# Exploring an antibody Fv against a BolA family regulator

The target is a bacterial BolA family transcriptional regulator.

Target sequence: MDPSKIEKLIKQGLPGCTVDVQTDGQGHYEALVISSEFVGLRSLRRHQLVYQTLDGLVGTDIHALALKTLTPEEQKAAD

Starting Fv, numbered sequentially along each chain: VH: DVQLQESGPGLVKPSQSLSLTCSVTGYSGTSEDPVSWIRQFPGNKLEWMGYIFFDGFTFFNPSLKSRFSITRDTSKNQFFLKLNSVTTEDTATYYCTRIDEELEAMDFWGQGTSVTVSS VL: DIQLTQTTSSLSASLGDRVTISCRASQDISKELNWYQQKPDGTVKLLIYYASNLQSGVPSRFTASGSGRDYSLAISNLEQEDIATYFCQQGFTTEVTFGGGTKLEIK

This is the structural model for those sequences.
């Protein structure tokens, strides 16, 4: 699946997020999602929010997904 | 009390598929309790293989690529692991675990089942 | 992926001692770190979740702390039943990873 389609779905479900999706071309995807919607949420809940945006793809087009979630403040601290 | 039990063959030949079952008792495999598969190699290294939510949404360790799948049968409180095209490097003790969504931790582990991949 | 390093792979102590086991992450993991105990027979129990919270049923002589990249588990008043290997685990990413383990022996 084209990474830009995955990015579009995530942006539709989490308006205002920054998202970057990469692939090795063999069905493995890595995503970075930065969203203020993650404030006050632990990692598993953040992951669930991102996966809810991809609900139509469960069991179909994504073989492996690695996900990193940050708040905007957490991104600034990592810089 | 929640209990998990792994079962399956202890010996598998290279290039075949490994199939394991995780049976859960004391708690329904409801929508709120994901199940994970972990393996432990000789030398004690632990590797997370993947986990599955009640709705079938799954996360995989990318090192396993397309070889790995998890499925579930909610009516029997069972979860299944399949690993295709095994090699001797897949020799390990395999655990299933429950993830407590509130704790975000694996709060119950099965006893583990030893699998050897050998000719 | 995120690497977790437990620099001490084996530790020997006496009954009644206090020991500390360290775990360092390759990046900030925002306290998304858990500790597990694996007994010699292979059974695994959750000890600590979210860096410092004690799991129900775990003796209060187990404590833990940390933030950012640096985390530790402390065991006070060591007992024979504490003979085990201790693993840290991060869940900051979907690629869950574990530390290499620290084996505790009682001399």
């Amino acid at each position: 699946m084209d990474p830009s389609k995955i990015e579009k779905l995530i942006k539709q479900g989490l308006p205002g997020c920054t998202v970057d999706v990469q692939t090795d071309g063999q069905g493995h995807y890595e995503a970075l999602v930065i969203s203020s919607e993650f404030v006050g949420l632990r990692s598993l809940r953040r992951h669930q929010l991102v996966y809810q945006t991809l609900d139509g793809l469960v069991g179909t087009d994504i073989h492996a997904l690695a996900l990193k979630t940050l708040t905007p403040e957490e991104q600034k601290a990592a810089d | 009390d929640v209990q998990l039990q792994e079962s399956g063959p202890g010996l598998v030949k290279p290039s075949q598929s490994l199939s394991l079952t995780c049976s859960v008792t004391g708690y329904s495999g409801t929508s709120e309790d994901p199940v994970s598969w972990i393996r432990q190699f000789p030398g004690n290294k632990l590797e997370w293989m993947g986990y599955i939510f009640f709705d079938g949404f799954t996360f995989f360790n990318p090192s396993l690529k397309s070889r790995f799948s998890i499925t579930r049968d909610t009516s029997k409180n069972q979860f299944f692991l399949k690993l295709n095209s095994v090699t001797t490097e897949d020799t390990a003790t395999y655990y299933c675990t429950r993830i407590d969504e509130e704790l975000e931790a694996m709060d119950f582990w099965g006893q583990g089942t030893s699998v050897t991949v050998s000719s | 992926d995120i690497q977790l390093t437990q620099t001490t792979s084996s530790l020997s102590a006496s009954l009644g001692d206090r020991v500390t086991i360290s775990c360092r992450a390759s990046q900030d993991i925002s306290k998304e770190l858990n500790w597990y105990q694996q007994k010699p027979d292979g059974t695994v129990k959750l000890l600590i979740y979210y860096a410092s919270n004690l799991q129900s049923g775990v003796p209060s002589r187990f404590t833990a702390s940390g933030s950012g990249r640096d985390y530790s588990l402390a065991i006070s008043n060591l007992e024979q039943e504490d003979i085990a290997t201790y693993f840290c685990q991060q869940g900051f990413t979907t690629e869950v990873t574990f530390g290499g383990g620290t084996k505790l022996e009682i001399k």

Every structure and binding outcome here is computed, and none has been tested experimentally.

## CDR-H2 and the CDR-L1 and CDR-L3 loops

What does F to P at VH position 57 do? This CDR-H2 phenylalanine rests against target Y51 and V58.

Prediction: The variant scores below the starting design, which remains the current lead. Proline reaches only Y51, and VH F59 loses target H47. The rigid backbone may distort the loop.

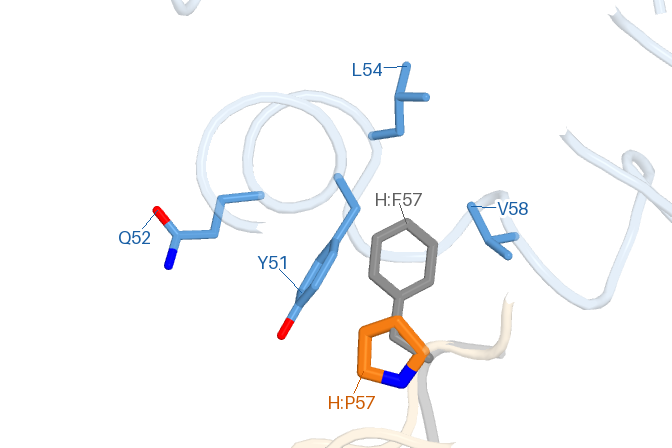
VH F to P at position 57 near target Y51 and V58, with the old side chain gray, the new one orange and target residues blue. Throughout, dashed lines are the polar contacts of just the one model drawn; the discussion ignores those that don't recur across predictions.

How about F to L at VH position 59 with T to Y at VL position 94? VH F59 lies against target H47 and Y51, while VL T94 touches H47 and hydrogen-bonds to the backbone of strand residue L67.

Prediction: This is expected to be a much weaker binder. No reliable docking emerges. Tyrosine might crowd the strand, but either change could be responsible.

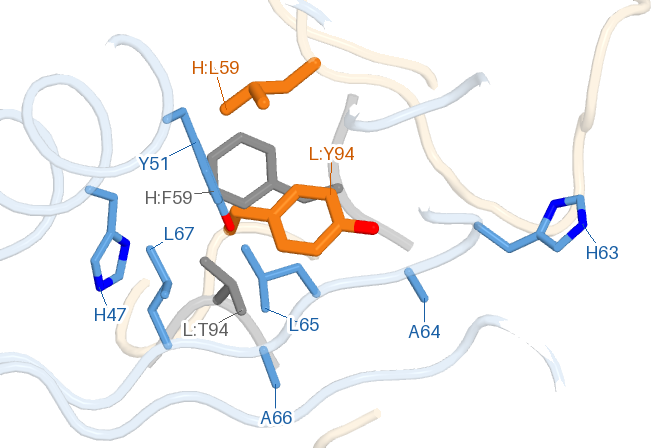
VH F to L at position 59 and VL T to Y at position 94, near target H47, Y51 and L67.

What if F to Y at VH position 57 accompanies E to K at VL position 32? VH F57 covers target Y51 and V58. VL E32, in CDR-L1, forms a salt bridge with target R42 and hydrogen-bonds to S43.

Prediction: The pair scores far below the current lead. Its placement is uncertain. Repulsion between lysine and R42 is plausible, though the changes are not separated.

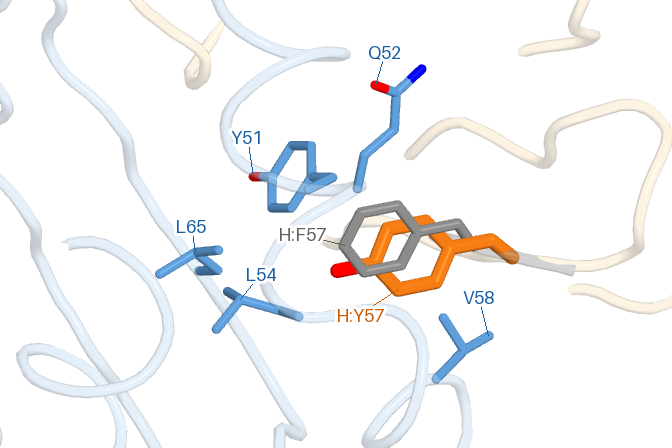
VH F to Y at position 57, overlaid on the earlier pose near target Y51 and V58.

What comes of F to M at VH position 59 plus E to V at VL position 95? VH F59 contacts target H47 and Y51, and VL E95 has no consistent partner.

Prediction: The variant is expected to be a stronger binder and becomes the current lead. Methionine keeps both contacts and adds target Q48, while valine grazes A66. A flexible fit against the helix or removal of an unpaired charge could explain the gain.

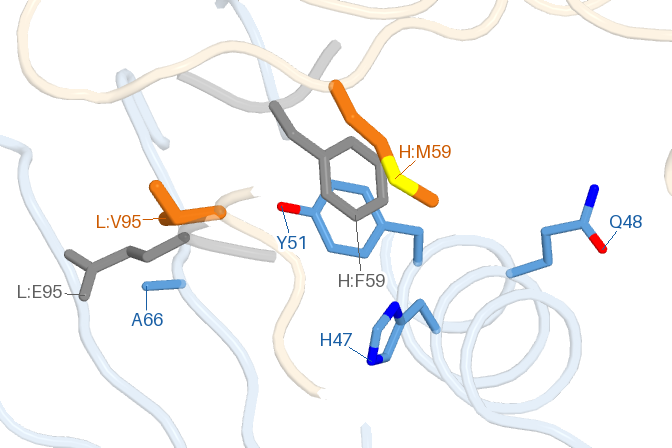
VH F to M at position 59 and VL E to V at position 95, near target H47, Q48, Y51 and A66.

## Around target R42 to Q48

How does CDR-H3 respond to E to Y at VH position 101 and E to I at VH position 104? VH E101 hydrogen-bonds to target Q48. VH E104 touches R42 and L44 and hydrogen-bonds to the backbone of S43, L44 and R45.

Prediction: Together they score far below the current lead. Tyrosine retains the Q48 bond, but isoleucine offers only packing. Backbone NH groups at a helix's start welcome a carboxylate, so losing that cap is the likelier cost.

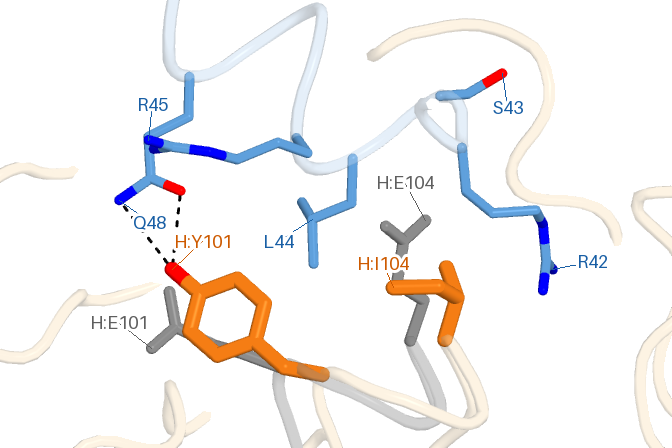
VH E to Y at position 101 and E to I at position 104, near target R42, L44 and Q48.

What about G to P at VL position 91? This CDR-L3 glycine only brushes target S43 and H47.

Prediction: A much weaker binder is expected. Those faint contacts persist, but VH L103 and VL E32 lose their bonds to target R42, and VH E104 its bond to R45. Proline probably disturbs the surrounding loops.

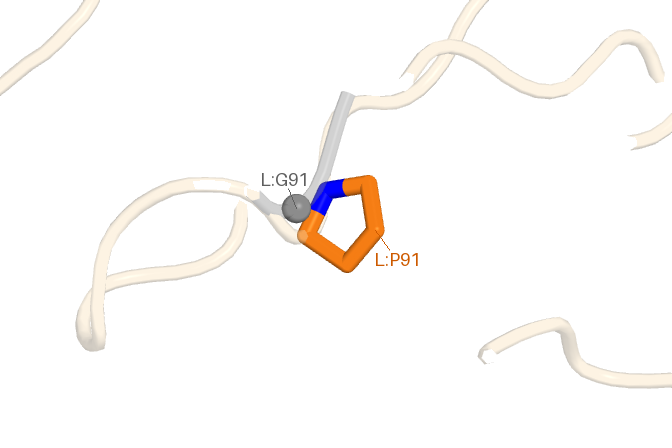
VL G to P at position 91, with no target residue close enough to draw.

Does I to V at VH position 99 matter? This CDR-H3 residue just reaches target L44.

Prediction: The variant scores about level, so isoleucine stays. Valine makes the same glancing contact, suggesting that the extra carbon contributes little.

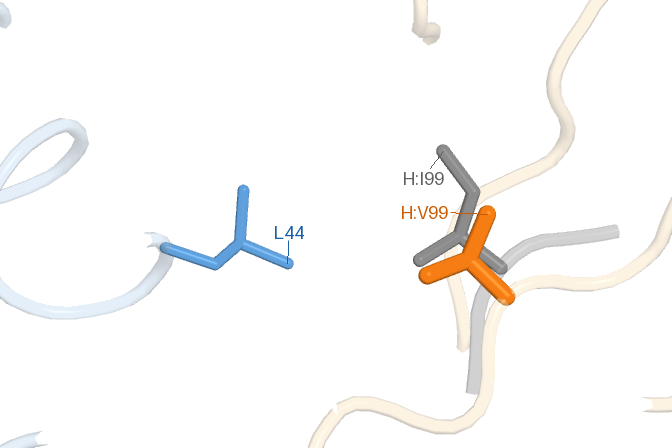
VH I to V at position 99 beside target L44.

What follows from E to D at VL position 32? The glutamate pairs with target R42 and bonds to both the side chain and backbone of S43.

Prediction: The variant scores far below the current lead. The complex has no dependable arrangement. Aspartate keeps the charge but is one carbon shorter, so reach seems to matter too.

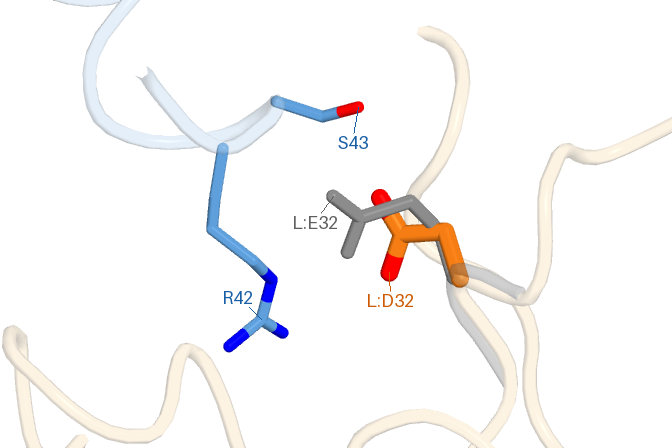
VL E to D at position 32, overlaid on the earlier pose near target R42 and S43.

## CDR-L1, CDR-L3 and the target strand

What happens with S to F at VL position 30? This CDR-L1 serine makes no lasting target contact.

Prediction: The variant scores above the current lead and replaces it. The ring settles against target L70 and E74, and VL F92 also gains contact with L70. A larger hydrophobic side chain apparently covers surface that serine left unused.

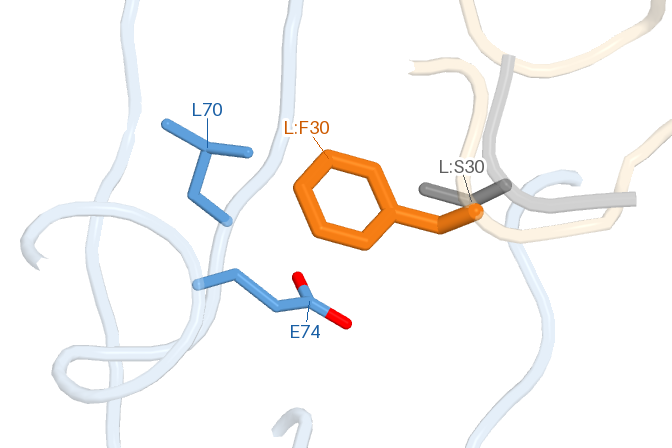
VL S to F at position 30 beside target L70 and E74.

How do F to N at VH position 57 and F to E at VL position 92 fare together? VH F57 touches target Y51 and V58. VL F92 lies on K68 and L70, and its backbone bonds to H47.

Prediction: They score about the same as the current lead and are not kept. Asparagine skims target Y51 and G56. Glutamate preserves the backbone bond and hydrogen-bonds to S43, whose side chain loses its bond to VL E32. Polar gains may offset lost packing.

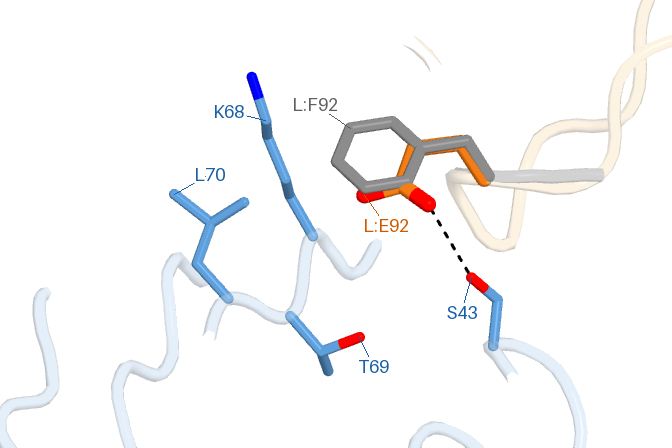
VL F to E at position 92 near target S43, K68 and L70.

What is the effect of G to E at VL position 91? The glycine sits lightly against target S43 and H47.

Prediction: This is expected to be a weaker binder. Both the new glutamate and VH E104 form salt bridges with target R42, so the contacts do not explain the decline. Considering proline too, the loop may need glycine's small size or flexibility.

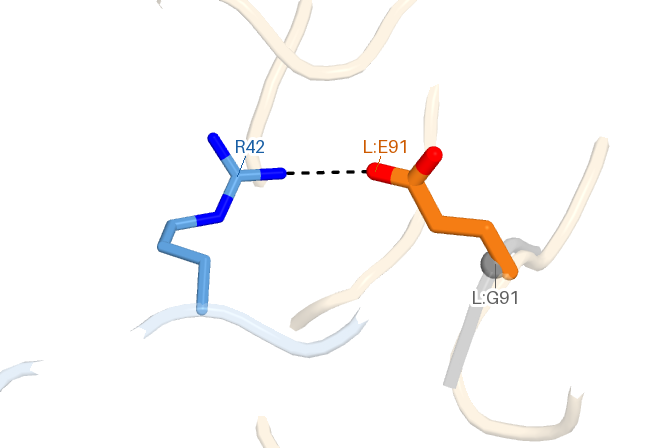
VL G to E at position 91 beside target R42.

And T to A at VL position 93? The threonine leans on K68 in the target strand.

Prediction: The variant is expected to be a stronger binder, and it takes over as current lead. Alanine keeps that contact, VL I2 now reaches K68, and VL F92 adds target T69. A smaller side chain may let its neighbors settle closer.

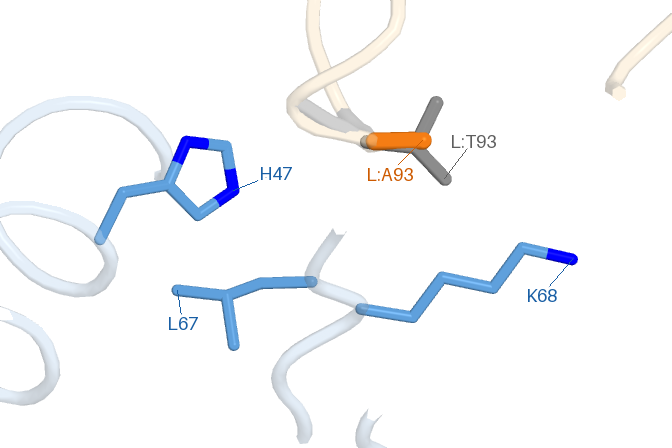
VL T to A at position 93 near target H47, L67 and K68.

Where does F to I at VL position 92 lead? The ring now spans target K68, T69 and L70, with the backbone bonded to H47.

Prediction: It scores far below the current lead. No convincing binding position is found. Since glutamate was tolerated in a paired change, isoleucine's branching next to the backbone may matter more than the missing ring.

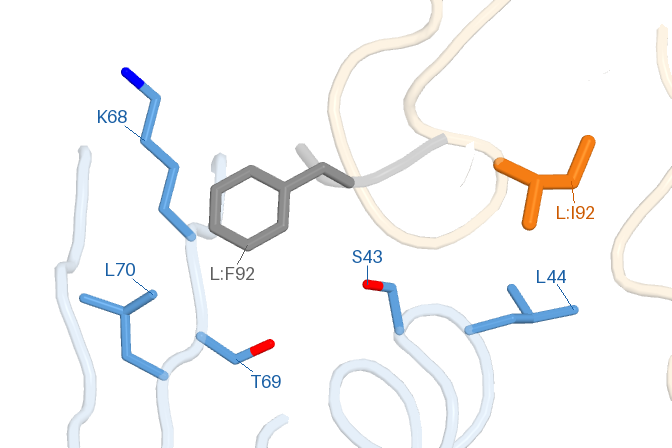
VL F to I at position 92, overlaid on the earlier pose near target K68, T69 and L70.

## CDR-H2 and CDR-L2

What does F to Q at VH position 53 bring? This CDR-H2 ring presses against L44 and Q48 on the target helix.

Prediction: The variant scores above the current lead and is carried forward. Glutamine hydrogen-bonds to Q48, and VH M59 gains target A64. VL T94 trades packing on H47 and L67 for A66 and a hydrogen bond to Y51. The Q48 amide seems to prefer a polar partner.

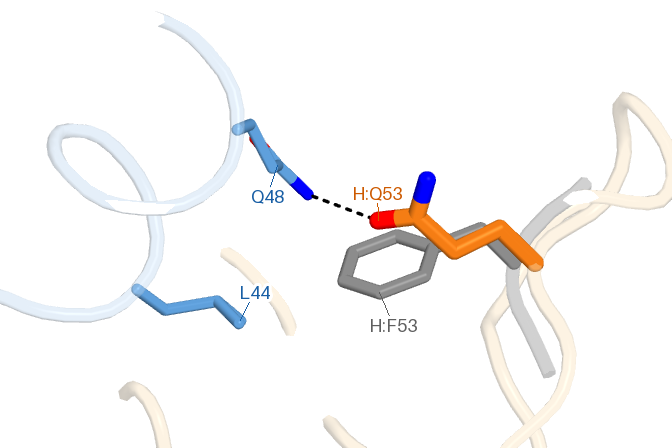
VH F to Q at position 53 near target L44 and Q48.

How about F to H at VH position 60? The phenylalanine has only marginal contact with target A64.

Prediction: Binding is expected to be about unchanged, and phenylalanine stays. Histidine skims target H63 and A64, probably too lightly to matter.

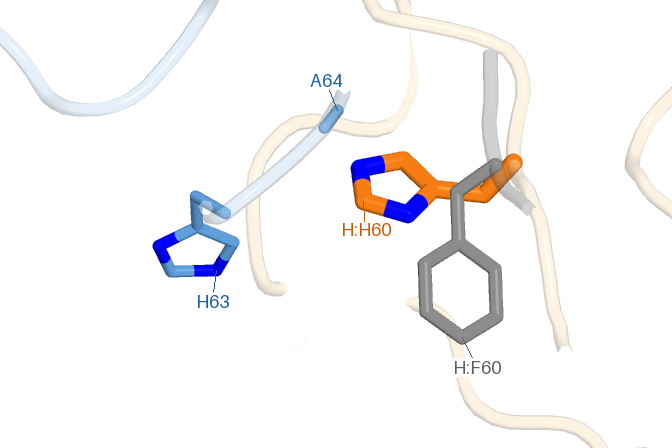
VH F to H at position 60 near target H63 and A64.

What happens with Y to T at VL position 50? This CDR-L2 tyrosine lies against target R42.

Prediction: A weaker binder is expected. Threonine still touches R42 and hydrogen-bonds to it, as does the VH E102 backbone. These bonds apparently cannot replace an aromatic face against arginine.

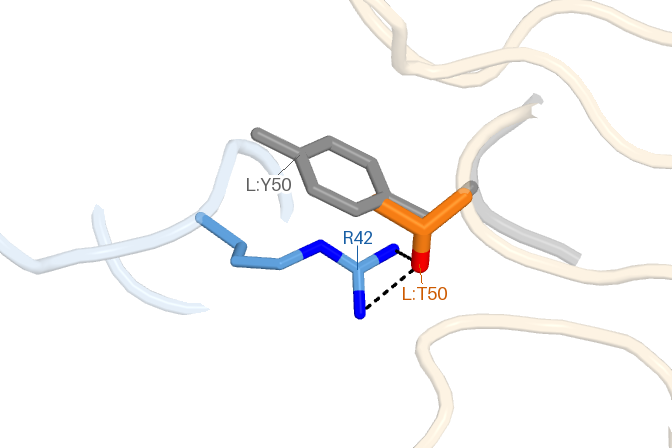
VL Y to T at position 50 beside target R42.

What of F to Y at VH position 60, where the ring grazes target A64?

Prediction: The variant scores on a par with the current lead and is set aside. Tyrosine makes the same faint contact, consistent with a peripheral position.

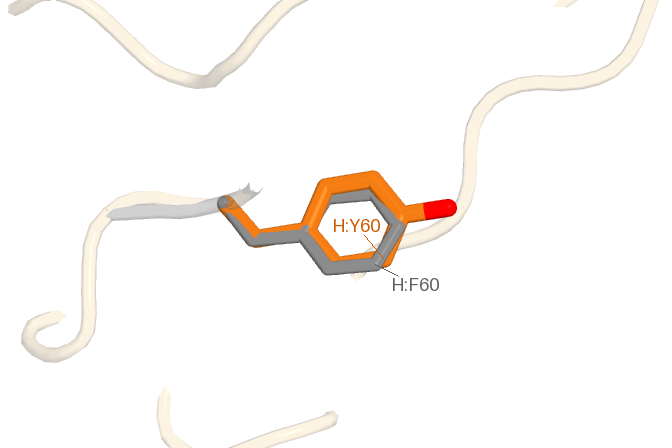
VH F to Y at position 60, with no target residue close enough to draw.

How does Y to N at VL position 50 compare? The tyrosine's partner is target R42.

Prediction: It scores below the current lead. Asparagine maintains the contact but, like threonine, lacks the ring that probably supports a cation–π interaction.

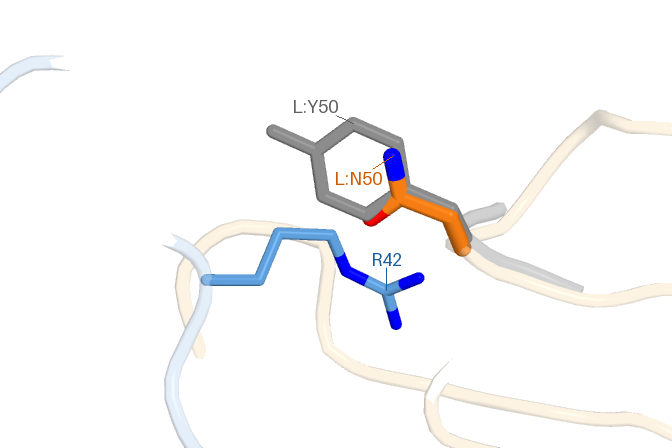
VL Y to N at position 50 beside target R42.

## What the predictions favor

The best design is the variant that introduced VH Q53, and it also carries VH M59 and VL F30, A93 and V95. It is expected to be a much stronger binder than the starting Fv.

Final sequence: VH: DVQLQESGPGLVKPSQSLSLTCSVTGYSGTSEDPVSWIRQFPGNKLEWMGYIQFDGFTMFNPSLKSRFSITRDTSKNQFFLKLNSVTTEDTATYYCTRIDEELEAMDFWGQGTSVTVSS VL: DIQLTQTTSSLSASLGDRVTISCRASQDIFKELNWYQQKPDGTVKLLIYYASNLQSGVPSRFTASGSGRDYSLAISNLEQEDIATYFCQQGFATVVTFGGGTKLEIK

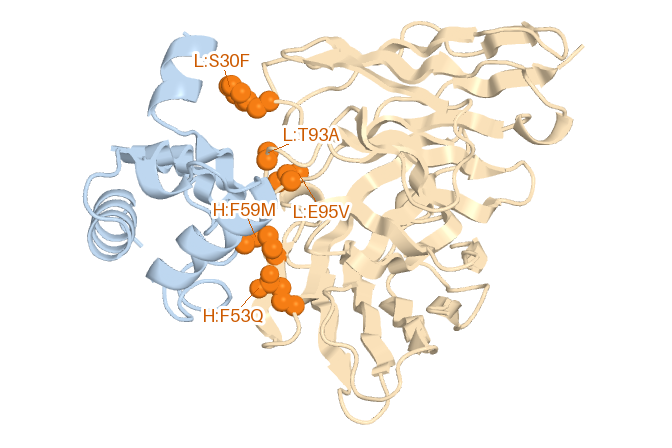
The final complex, with the target pale blue, the binder pale orange and changed side chains as orange spheres.

Around target R42 to R45, the predictions favor full-length glutamates at VL 32 and VH 104, an aromatic ring at VL 50 and glycine at VL 91. Target Q48 suits hydrogen-bonding partners at VH 53 and 101, while Y51 accommodates VH F57 and M59.

Along the target strand, they favor VL T94 bonded to the L67 backbone, a small residue at VL 93, and phenylalanines at VL 30 and 92 over L70. Support for VH M59 and E104 and for VL T94 and V95 comes from paired changes, so it is less certain.

VH 60 and 99 tolerate the similar residues tried. The changes to avoid are proline at VH 57 or VL 91, isoleucine at VL 92, a shorter acid at VL 32 and small polar residues at VL 50, even when a swap looks conservative or adds a hydrogen bond.